Designing a minibinder for the acetolactate synthase small subunit

The target is the acetolactate synthase small subunit from the CS clade.

Target sequence: MVFARRSYNVQSLAVGPAETPGDSRITTVVPGTSNGIRTLIKHVKKLVNVKACEDITSKPYVARELMLVKVRCAPSQRGELRHLCEIFRMAVIDVGPTTMTLEAQGREDKMRAIVDLLEPYGVLEAARTGRIALARESGVDTQYLESMKVGV

Starting binder: QDDDDDDEFYRLFEKLILGNGYLPLPFKNAKGYEIDIVVKNKKVVPEVILEIFRYVISVYIKNNGSDDEDLLKILEEVEKKLEEALEELEKQ

Here is the predicted structure of the unmutated complex.
Amino acid sequence: MVFARRSYNVQSLAVGPAETPGDSRITTVVPGTSNGIRTLIKHVKKLVNVKACEDITSKPYVARELMLVKVRCAPSQRGELRHLCEIFRMAVIDVGPTTMTLEAQGREDKMRAIVDLLEPYGVLEAARTGRIALARESGVDTQYLESMKVGV
Amino acid sequence: QDDDDDDEFYRLFEKLILGNGYLPLPFKNAKGYEIDIVVKNKKVVPEVILEIFRYVISVYIKNNGSDDEDLLKILEEVEKKLEEALEELEKQ
């Protein structure tokens, strides 16, 4: 059942290069308790070449996921799908004779909403990176962030 | 039907070894914890993923109990196959 499968999306794992050449970063969302997580972290830290392992759950962080989704699309439907892309800030990556491939990015709830929105067209293929995250530095410069919205 | 179960197991295994995507194990009402890990050598990534997988299996068994002998055997075989795959990878 589609509803039952939504409950296990709390687990996520993404791997990619880190900031230092040769280093890798693993971002994962796992179930458990505070004590269970503490034990997991101890085990991972014992592995050779693990540079850092941190539970950032209760820290401020930024997180994003990228999704590519291929939907069924007749040429007559291309206009309405493009309008949906404008509304949800998706990019059209490819257009085939009977399909359109879209790129979306954002938080997990946005990805889930987009898949639900596209279901009536027919979701043929989807690929999601899983969530990547970085902890935020304390003392966010909100004044500078606001200045970027003014176009300066 | 045993072929269908093997296909789901293989897909989970691929996702864990490749290190991307969502884990398909069903967890109801589970609190999610965000873990950030940095490794110096890419070759240790499979070992880290194995430790994560062992932990996730243990949470699954704890939350759903141990009353399904077939499920427990499948989960044990998944762990064994991951250990064997890591061993083979290190020989290359």
């Amino acid at each position: 059942m589609v509803f039952a499968r939504r409950s296990y999306n709390v687990q996520s794992l993404a791997v990619g290069p880190a900031e230092t050449p040769g280093d890798s970063r693993i971002t994962t969302v796992v179930p458990g308790t505070s004590n269970g997580i503490r034990t997991l972290i101890k085990h991972v830290k014992k592995l050779v070449n693990v540079k850092a392992c941190e539970d950032i759950t209760s820290k401020p962080y930024v997180a994003r996921e990228l999704m590519l989704v291929k939907v069924r699309c007749a040429p007559s439907q291309r206009g309405e799908l493009r309008h949906l892309c404008e509304i949800f800030r998706m990019a059209v990556i490819d257009v085939g004779p009977t399909t359109m491939t879209l790129e979306a990015q954002g938080r997990e709830d946005k990805m889930r909403a987009i898949v639900d929105l596209l279901e009536p067209y027919g979701v043929l293929e989807a690929a999601r990176t899983g969530r990547i995250a970085l902890a935020r530095e304390s003392g966010v410069d909100t004044q500078y962030l606001e200045s970027m919205k003014v176009g300066v | 039907q045993d072929d269908d179960d093997d296909d789901e197991f293989y897909r989970l295994f691929e996702k864990l070894i490749l290190g991307n995507g969502y884990l398909p194990l069903p967890f109801k009402n589970a609190k999610g914890y965000e873990i950030d890990i940095v490794v110096k050598n890419k070759k240790v990534v499979p070992e880290v993923i194995l430790e994560i997988f062992r932990y996730v299996i243990s949470v699954y068994i704890k939350n759903n109990g141990s009353d399904d002998e077939d499920l427990l055997k499948i989960l044990e075989e998944v762990e064994k196959k991951l250990e064997e795959a890591l061993e083979e990878l290190e020989k290359q």

All structures and binding changes here are computer predictions, not laboratory measurements.

1. Q: Binder Tyr33 lies against the target's Gly32, Thr33, Ser34, Ile37 and Thr57, while binder Pro24 has no stable contact. What do Pro24→Val and Tyr33→Trp do? A: Predicted binding is weaker, so the start remains the working design. Trp33 keeps that packing but moves a hydrogen bond from the target's Ser34 backbone to Gly32. The larger ring may fit less well, though either swap could be responsible.

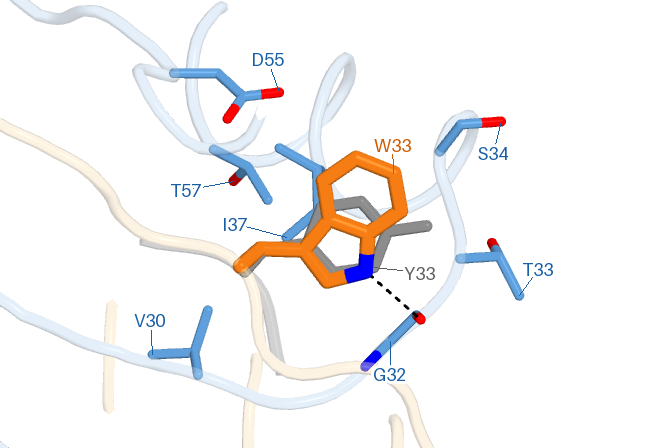
Tyr33→Trp near target Gly32, Ser34 and Ile37, with the old side chain gray, the new one orange and target residues blue. Only one of the repeated predictions is pictured each time, with dashes for its possible hydrogen bonds; the description keeps to bonds found in a majority of the models.

2. Q: What about the loop swaps Leu23→Ile and Pro26→Ser, where only Leu23 grazes the target, at Gln11? A: Predicted binding hardly changes, and neither is kept. Ile23 brushes target Asn9 and Ser26 finds no partner, so little seems at stake.

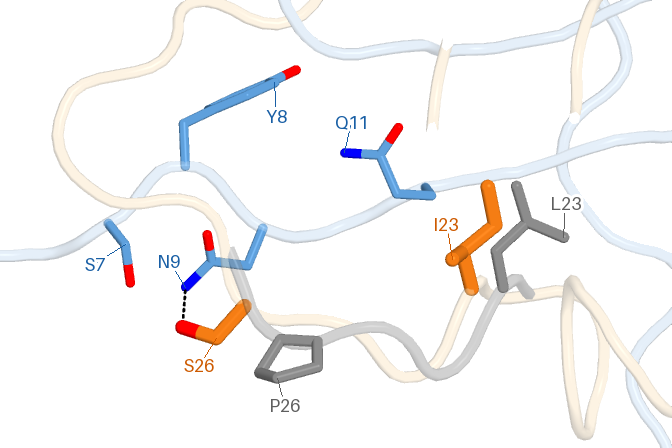
Leu23→Ile and Pro26→Ser near target Tyr8, Asn9 and Gln11.

3. Q: Glu34, on the binder's strand, packs against target Ile56 and Tyr61 and forms a salt bridge with Arg131. How does Glu34→Arg fare? A: It is predicted to improve binding and joins the working design. Arg34 trades that bridge for one with target Glu108 and also reaches Val29 and Ala133. Its longer side chain probably helps by covering more nonpolar surface.

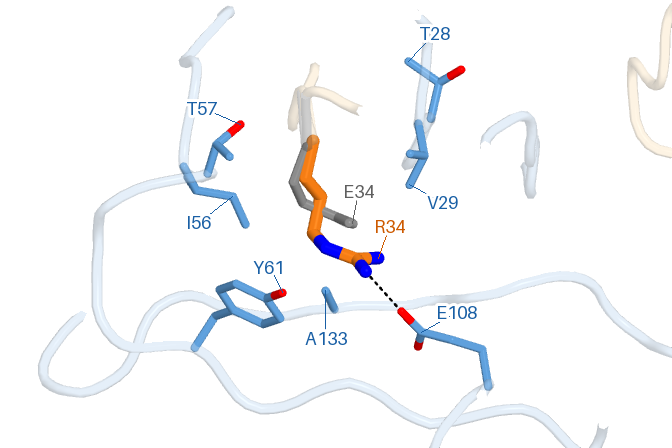
Glu34→Arg among target Val29, Ile56, Tyr61, Glu108 and Ala133.

4. Q: What follows from Tyr22→Trp, Val38→Ala, Arg54→Tyr and Val59→Ala? The old residues touch target Asn9, Lys51, His43 and Pro31/Gly32 respectively, the last two swaps replacing only light contacts. A: The variant scores far below the working design. Ala38 keeps its backbone hydrogen bonds, but all those side-chain contacts disappear. Their combined loss likely explains the drop.

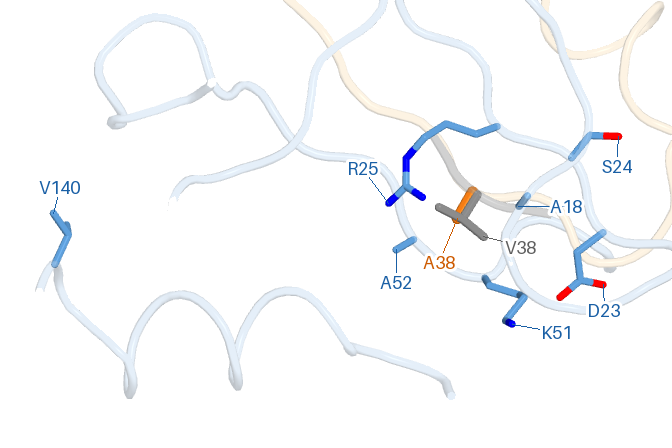
Val38→Ala beside target Arg25, Lys51 and Ala52.

5. Q: Consider Ile17→Lys, Val38→Ile, Glu47→Ala and Tyr55→His. Ile17 has no steady partner, Val38 meets target Lys51, Glu47 meets Leu47, and Tyr55 covers Val30, Gly36, Ile37 and Leu40. What happens? A: Predicted binding is stronger, and all four carry forward. Ile38 adds target Asp23 and Arg25, while His55 covers less but retains a hydrogen bond to Pro31's backbone. Fuller packing at 38 may help, though no swap is isolated.

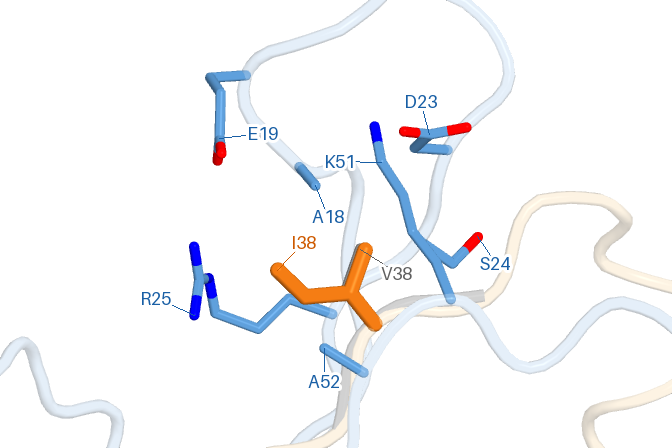
Val38→Ile beside target Asp23, Arg25 and Lys51.

6. Q: Binder Phe27 touches target Asn9, Ile35 touches Thr28 and Asp55, and Val44 and Ala47 both touch Leu47. What comes of Phe27→Leu, Ile35→Arg, Val44→Ala and Ala47→Lys? A: Predicted binding is much weaker, and the swaps are dropped. No reliable complex emerges, so new contacts cannot be read. Putting charge into nonpolar packing is one possible cause.

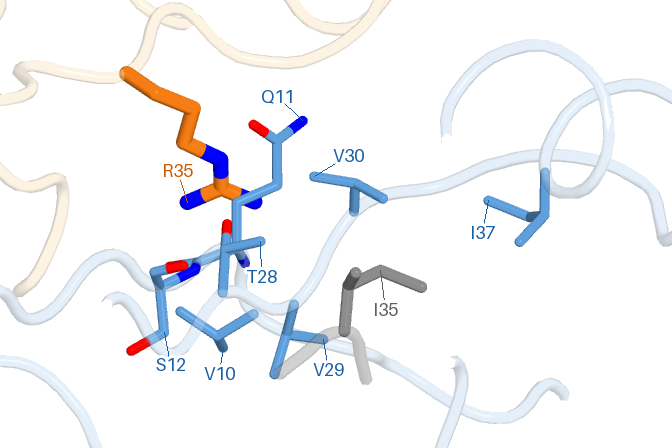
Ile35→Arg, overlaid on the working design's pose, near target Thr28, Val30 and Ile37.

7. Q: How do Phe27→Tyr and Val59→Thr fare, replacing residues that rest on target Asn9 and Pro31 respectively? A: Together they are predicted to impair binding and are set aside. Tyr27 shifts to target Gln11 and Pro31, and Thr59 stays on Pro31. Both add a hydroxyl with no hydrogen bond to the target, which may be the cost.

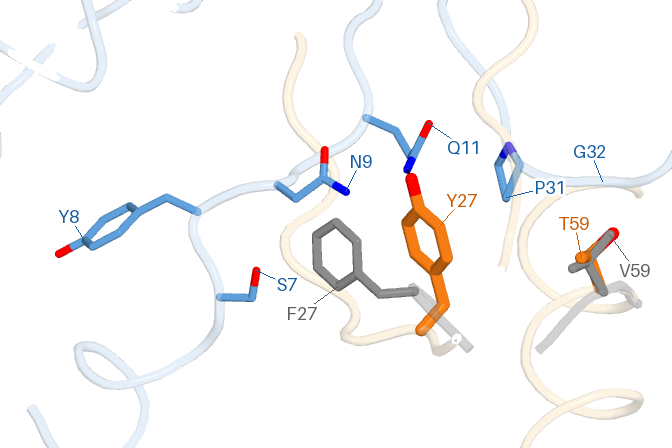
Phe27→Tyr and Val59→Thr near target Asn9, Gln11 and Pro31.

8. Q: Lys31 bonds through its backbone to target Gly32, Asn41 touches Asn49, Val48 packs on Ile26, Val44 and Leu47, and Glu51 meets His43. What do Lys31→Val, Asn41→Tyr, Val48→Ser and Glu51→Asp do? A: They are predicted to weaken binding sharply and are discarded. The binder's placement becomes uncertain. Small, polar Ser48 would suit that hydrophobic patch poorly, but it is only one suspect.

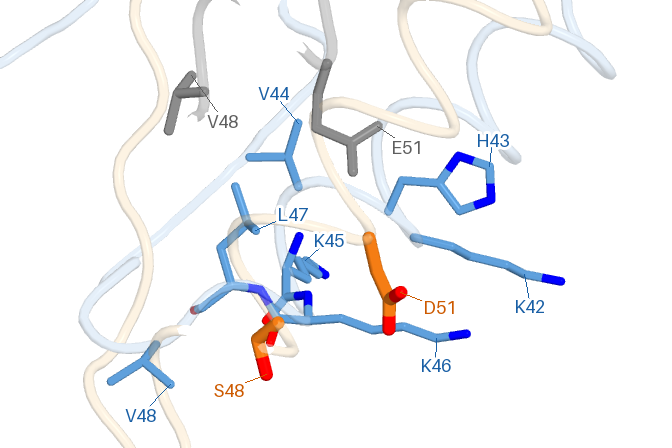
Val48→Ser and Glu51→Asp, overlaid on the working design's pose, near target His43, Val44 and Leu47.

9. Q: What about Leu23→Ser, Leu25→Phe, Val39→Gly and Lys40→Phe? Both leucines touch target Gln11, Leu25 only faintly; Val39 packs on Ser24 and Val50, and Lys40 on Asn49. A: This variant scores well below the working design. The binder shifts, Ser23 loses contact, and Gly39 keeps only its backbone bond. Glycine removes packing and may loosen the strand, which Phe40's added contact with target Lys51 apparently cannot offset.

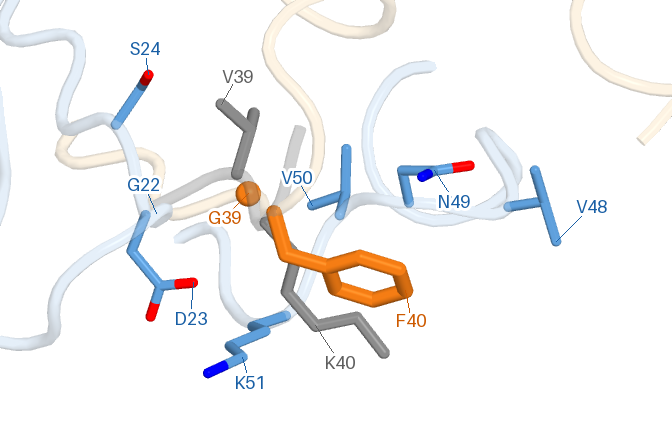
Val39→Gly and Lys40→Phe beside target Ser24, Asn49, Val50 and Lys51.

10. Q: Tyr33 covers target Gly32 through Ser34, plus Ile37. What does Tyr33→Glu do alone? A: Predicted binding is far weaker, so tyrosine stays. Glu33 loses the target's Gly32–Ser34 stretch and sits near its Asp55. Lost ring packing and repulsion between like charges probably both contribute.

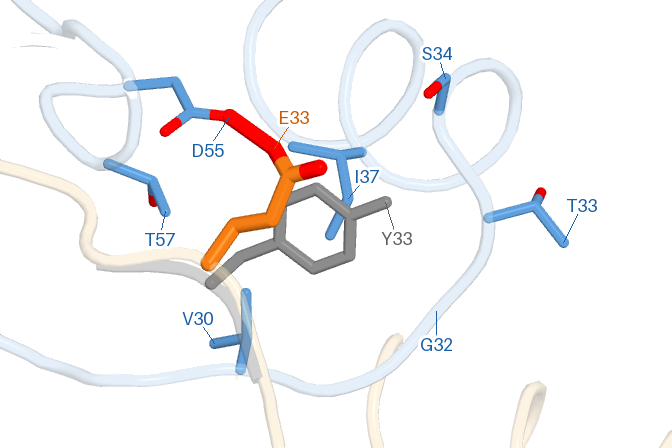
Tyr33→Glu near target Gly32, Ser34, Ile37 and Asp55.

11. Q: What does Ile35→Arg do by itself, where isoleucine packs on target Thr28 and Asp55? A: It is predicted to impair binding severely and is dropped. No dependable pose appears, so this swap alone could account for variant 6. The site probably cannot bury a long, charged side chain, despite the nearby aspartate.

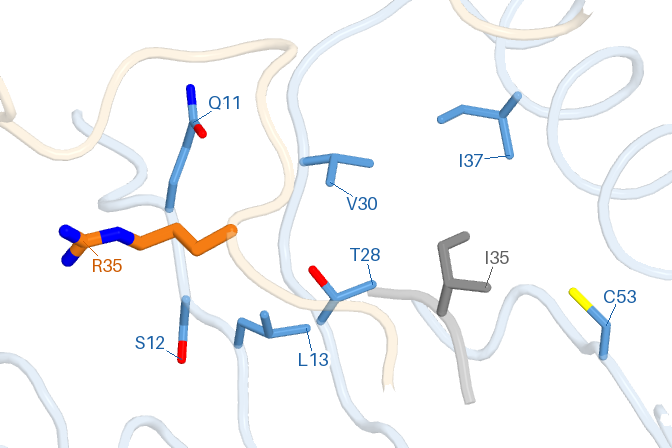
Ile35→Arg, overlaid on the working design's pose, among target Thr28, Val30, Ile37 and Cys53.

12. Q: Gly32 on the binder only skims target Val30, Pro31 and Thr57, and Ile35 still meets Thr28 and Asp55. What follows from Gly32→Met and Ile35→Leu? A: The pair is predicted to strengthen binding and enters the working design. Met32 packs on target Asn9, Gln11 and Val29 through Pro31, while Leu35 adds Leu40 and Ile41. The preceding binder loop also gains backbone bonds to target Asn9. Both swaps plausibly fill spare room, though their shares are unknown.

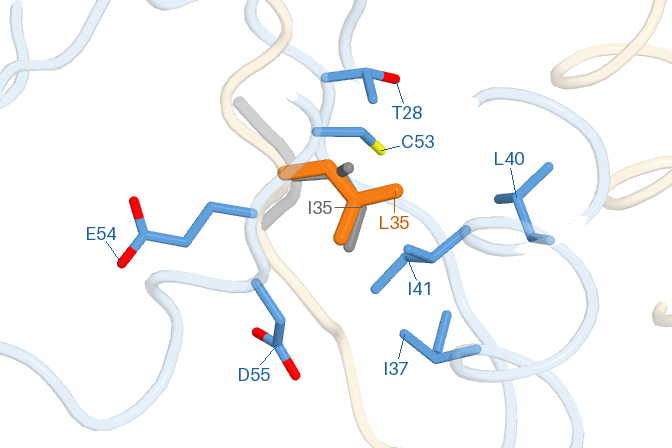
Ile35→Leu among target Thr28, Leu40, Ile41 and Asp55.

13. Q: Binder Ile37 nestles against target Ile26, Val44 and Cys53. How does Ile37→Asn fare? A: It scores below the working design, which keeps isoleucine. Asn37 gains a hydrogen bond to the target's Ile26 backbone but loses Val44. That bond seemingly does not repay placing a polar group in a hydrophobic pocket.

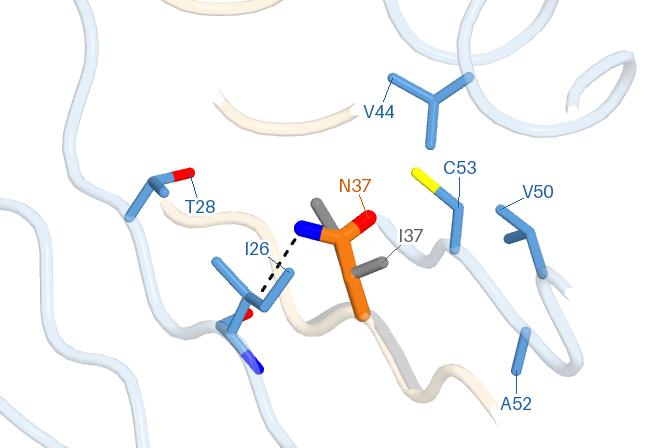
Ile37→Asn among target Ile26, Val44 and Cys53.

14. Q: Asp36 forms a salt bridge with target Arg25 and touches Ile56. What does Asp36→Glu change? A: Predicted binding is about the same, and aspartate stays. Glu36 preserves the bridge and adds a hydrogen bond to target Thr27, while neighboring binder residues lose a little packing. Either acid appears to serve.

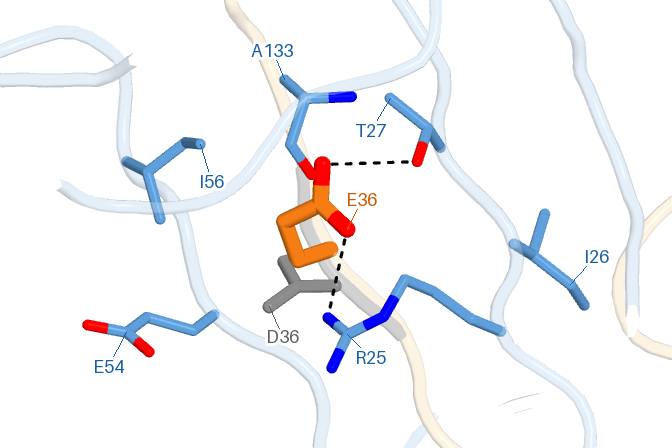
Asp36→Glu beside target Arg25, Thr27 and Ile56.

15. Q: What about Lys73→Ala, at a helix position with no lasting target contact? A: The variant scores level with the working design and is not adopted. Ala73 makes no contact either, which likely explains the indifference.

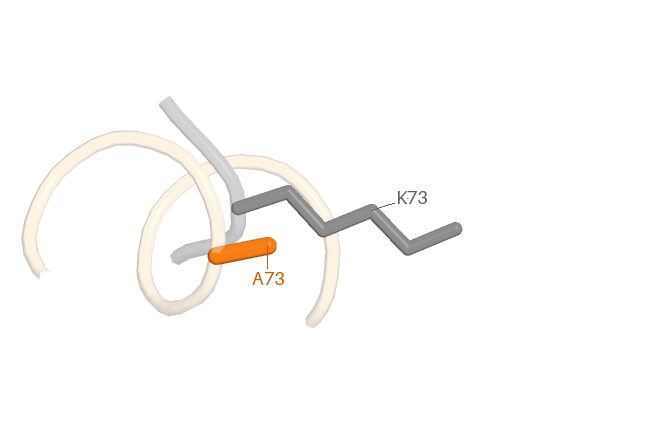
Lys73→Ala, with no target residue close enough to draw.

16. Q: Asn20 grazes target Ala127 through Thr129, Gly21 bonds to Leu13's backbone, and Lys40 and Asn41 rest on Asn49. What do Asn20→Gln, Gly21→Ala, Lys40→Ser and Asn41→Gly do? A: They are predicted to weaken binding and are left behind. The bond to target Leu13 and the packing on Asn49 vanish. New contacts from Ser40 to target Lys51 and from Gly41 to Gly22 apparently fall short of replacing them.

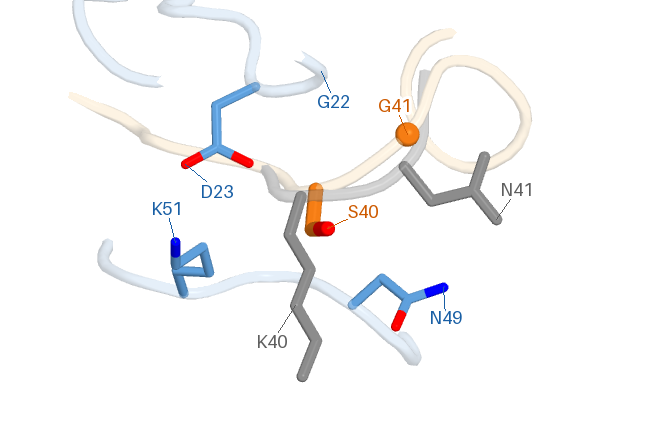
Lys40→Ser and Asn41→Gly near target Gly22, Asn49 and Lys51.

17. Q: Pro26 and Lys28 touch target Tyr8, Lys31 bonds to Gly32's backbone, and Arg34 covers Val29, Ile56, Tyr61 and Ala133. What comes of Pro26→Lys, Lys28→Pro, Lys31→Glu and Arg34→Lys? A: Predicted binding is essentially unchanged, and the working design stands. The target's Tyr8 contacts go, Glu31 keeps the backbone bond, and Lys34 retains all that packing except Ala133 while hydrogen-bonding to Tyr61. Neither Arg34 nor Lys34 pairs with target Glu108 here, suggesting that reach matters more than that bridge.

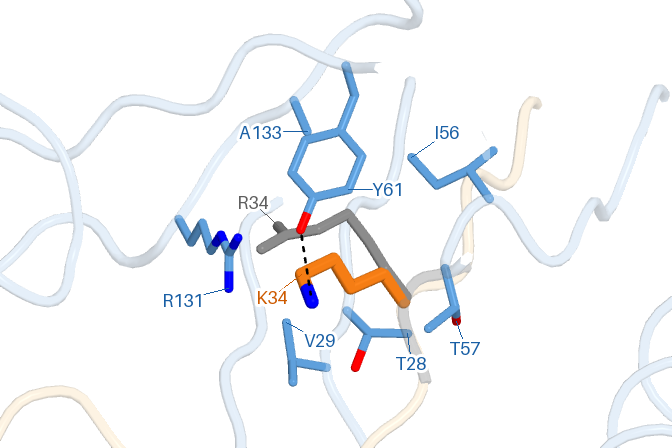
Arg34→Lys among target Val29, Ile56, Tyr61 and Arg131.

The best design is variant 12, with predicted binding far stronger than the start and a confidently modelled interface. It carries Ile17→Lys, Gly32→Met, Glu34→Arg, Ile35→Leu, Val38→Ile, Glu47→Ala and Tyr55→His.

Final binder: QDDDDDDEFYRLFEKLKLGNGYLPLPFKNAKMYRLDIIVKNKKVVPAVILEIFRHVISVYIKNNGSDDEDLLKILEEVEKKLEEALEELEKQ

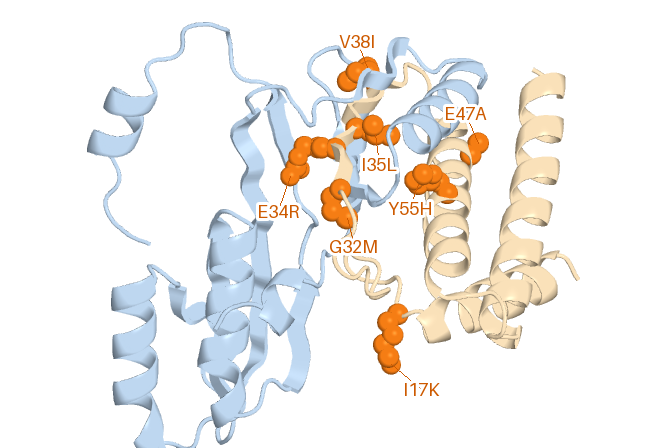
The final complex, with the target pale blue, the binder pale orange and side chains that differ from the start as orange spheres.

The predictions favor a binder strand, residues 32–39, whose backbone pairs with target strands on both sides. They favor tyrosine at binder position 33, a long basic side chain at 34, and an acid at 36 facing target Arg25. Positions 35 and 37 suit aliphatic residues that reach the target's Leu40/Ile41 and Ile26/Val44 patches. Evidence from combined swaps also supports methionine at 32, isoleucine at 38, valine at 39, and a helix presenting Val48 to target Ile26, Val44 and Leu47.

The clearest things to avoid are glutamate at binder position 33, arginine at 35 and asparagine at 37. Less certainly, the predictions disfavor shrinking the packed side chains at 38–41 and 48, or disturbing Gly21's backbone bond to target Leu13.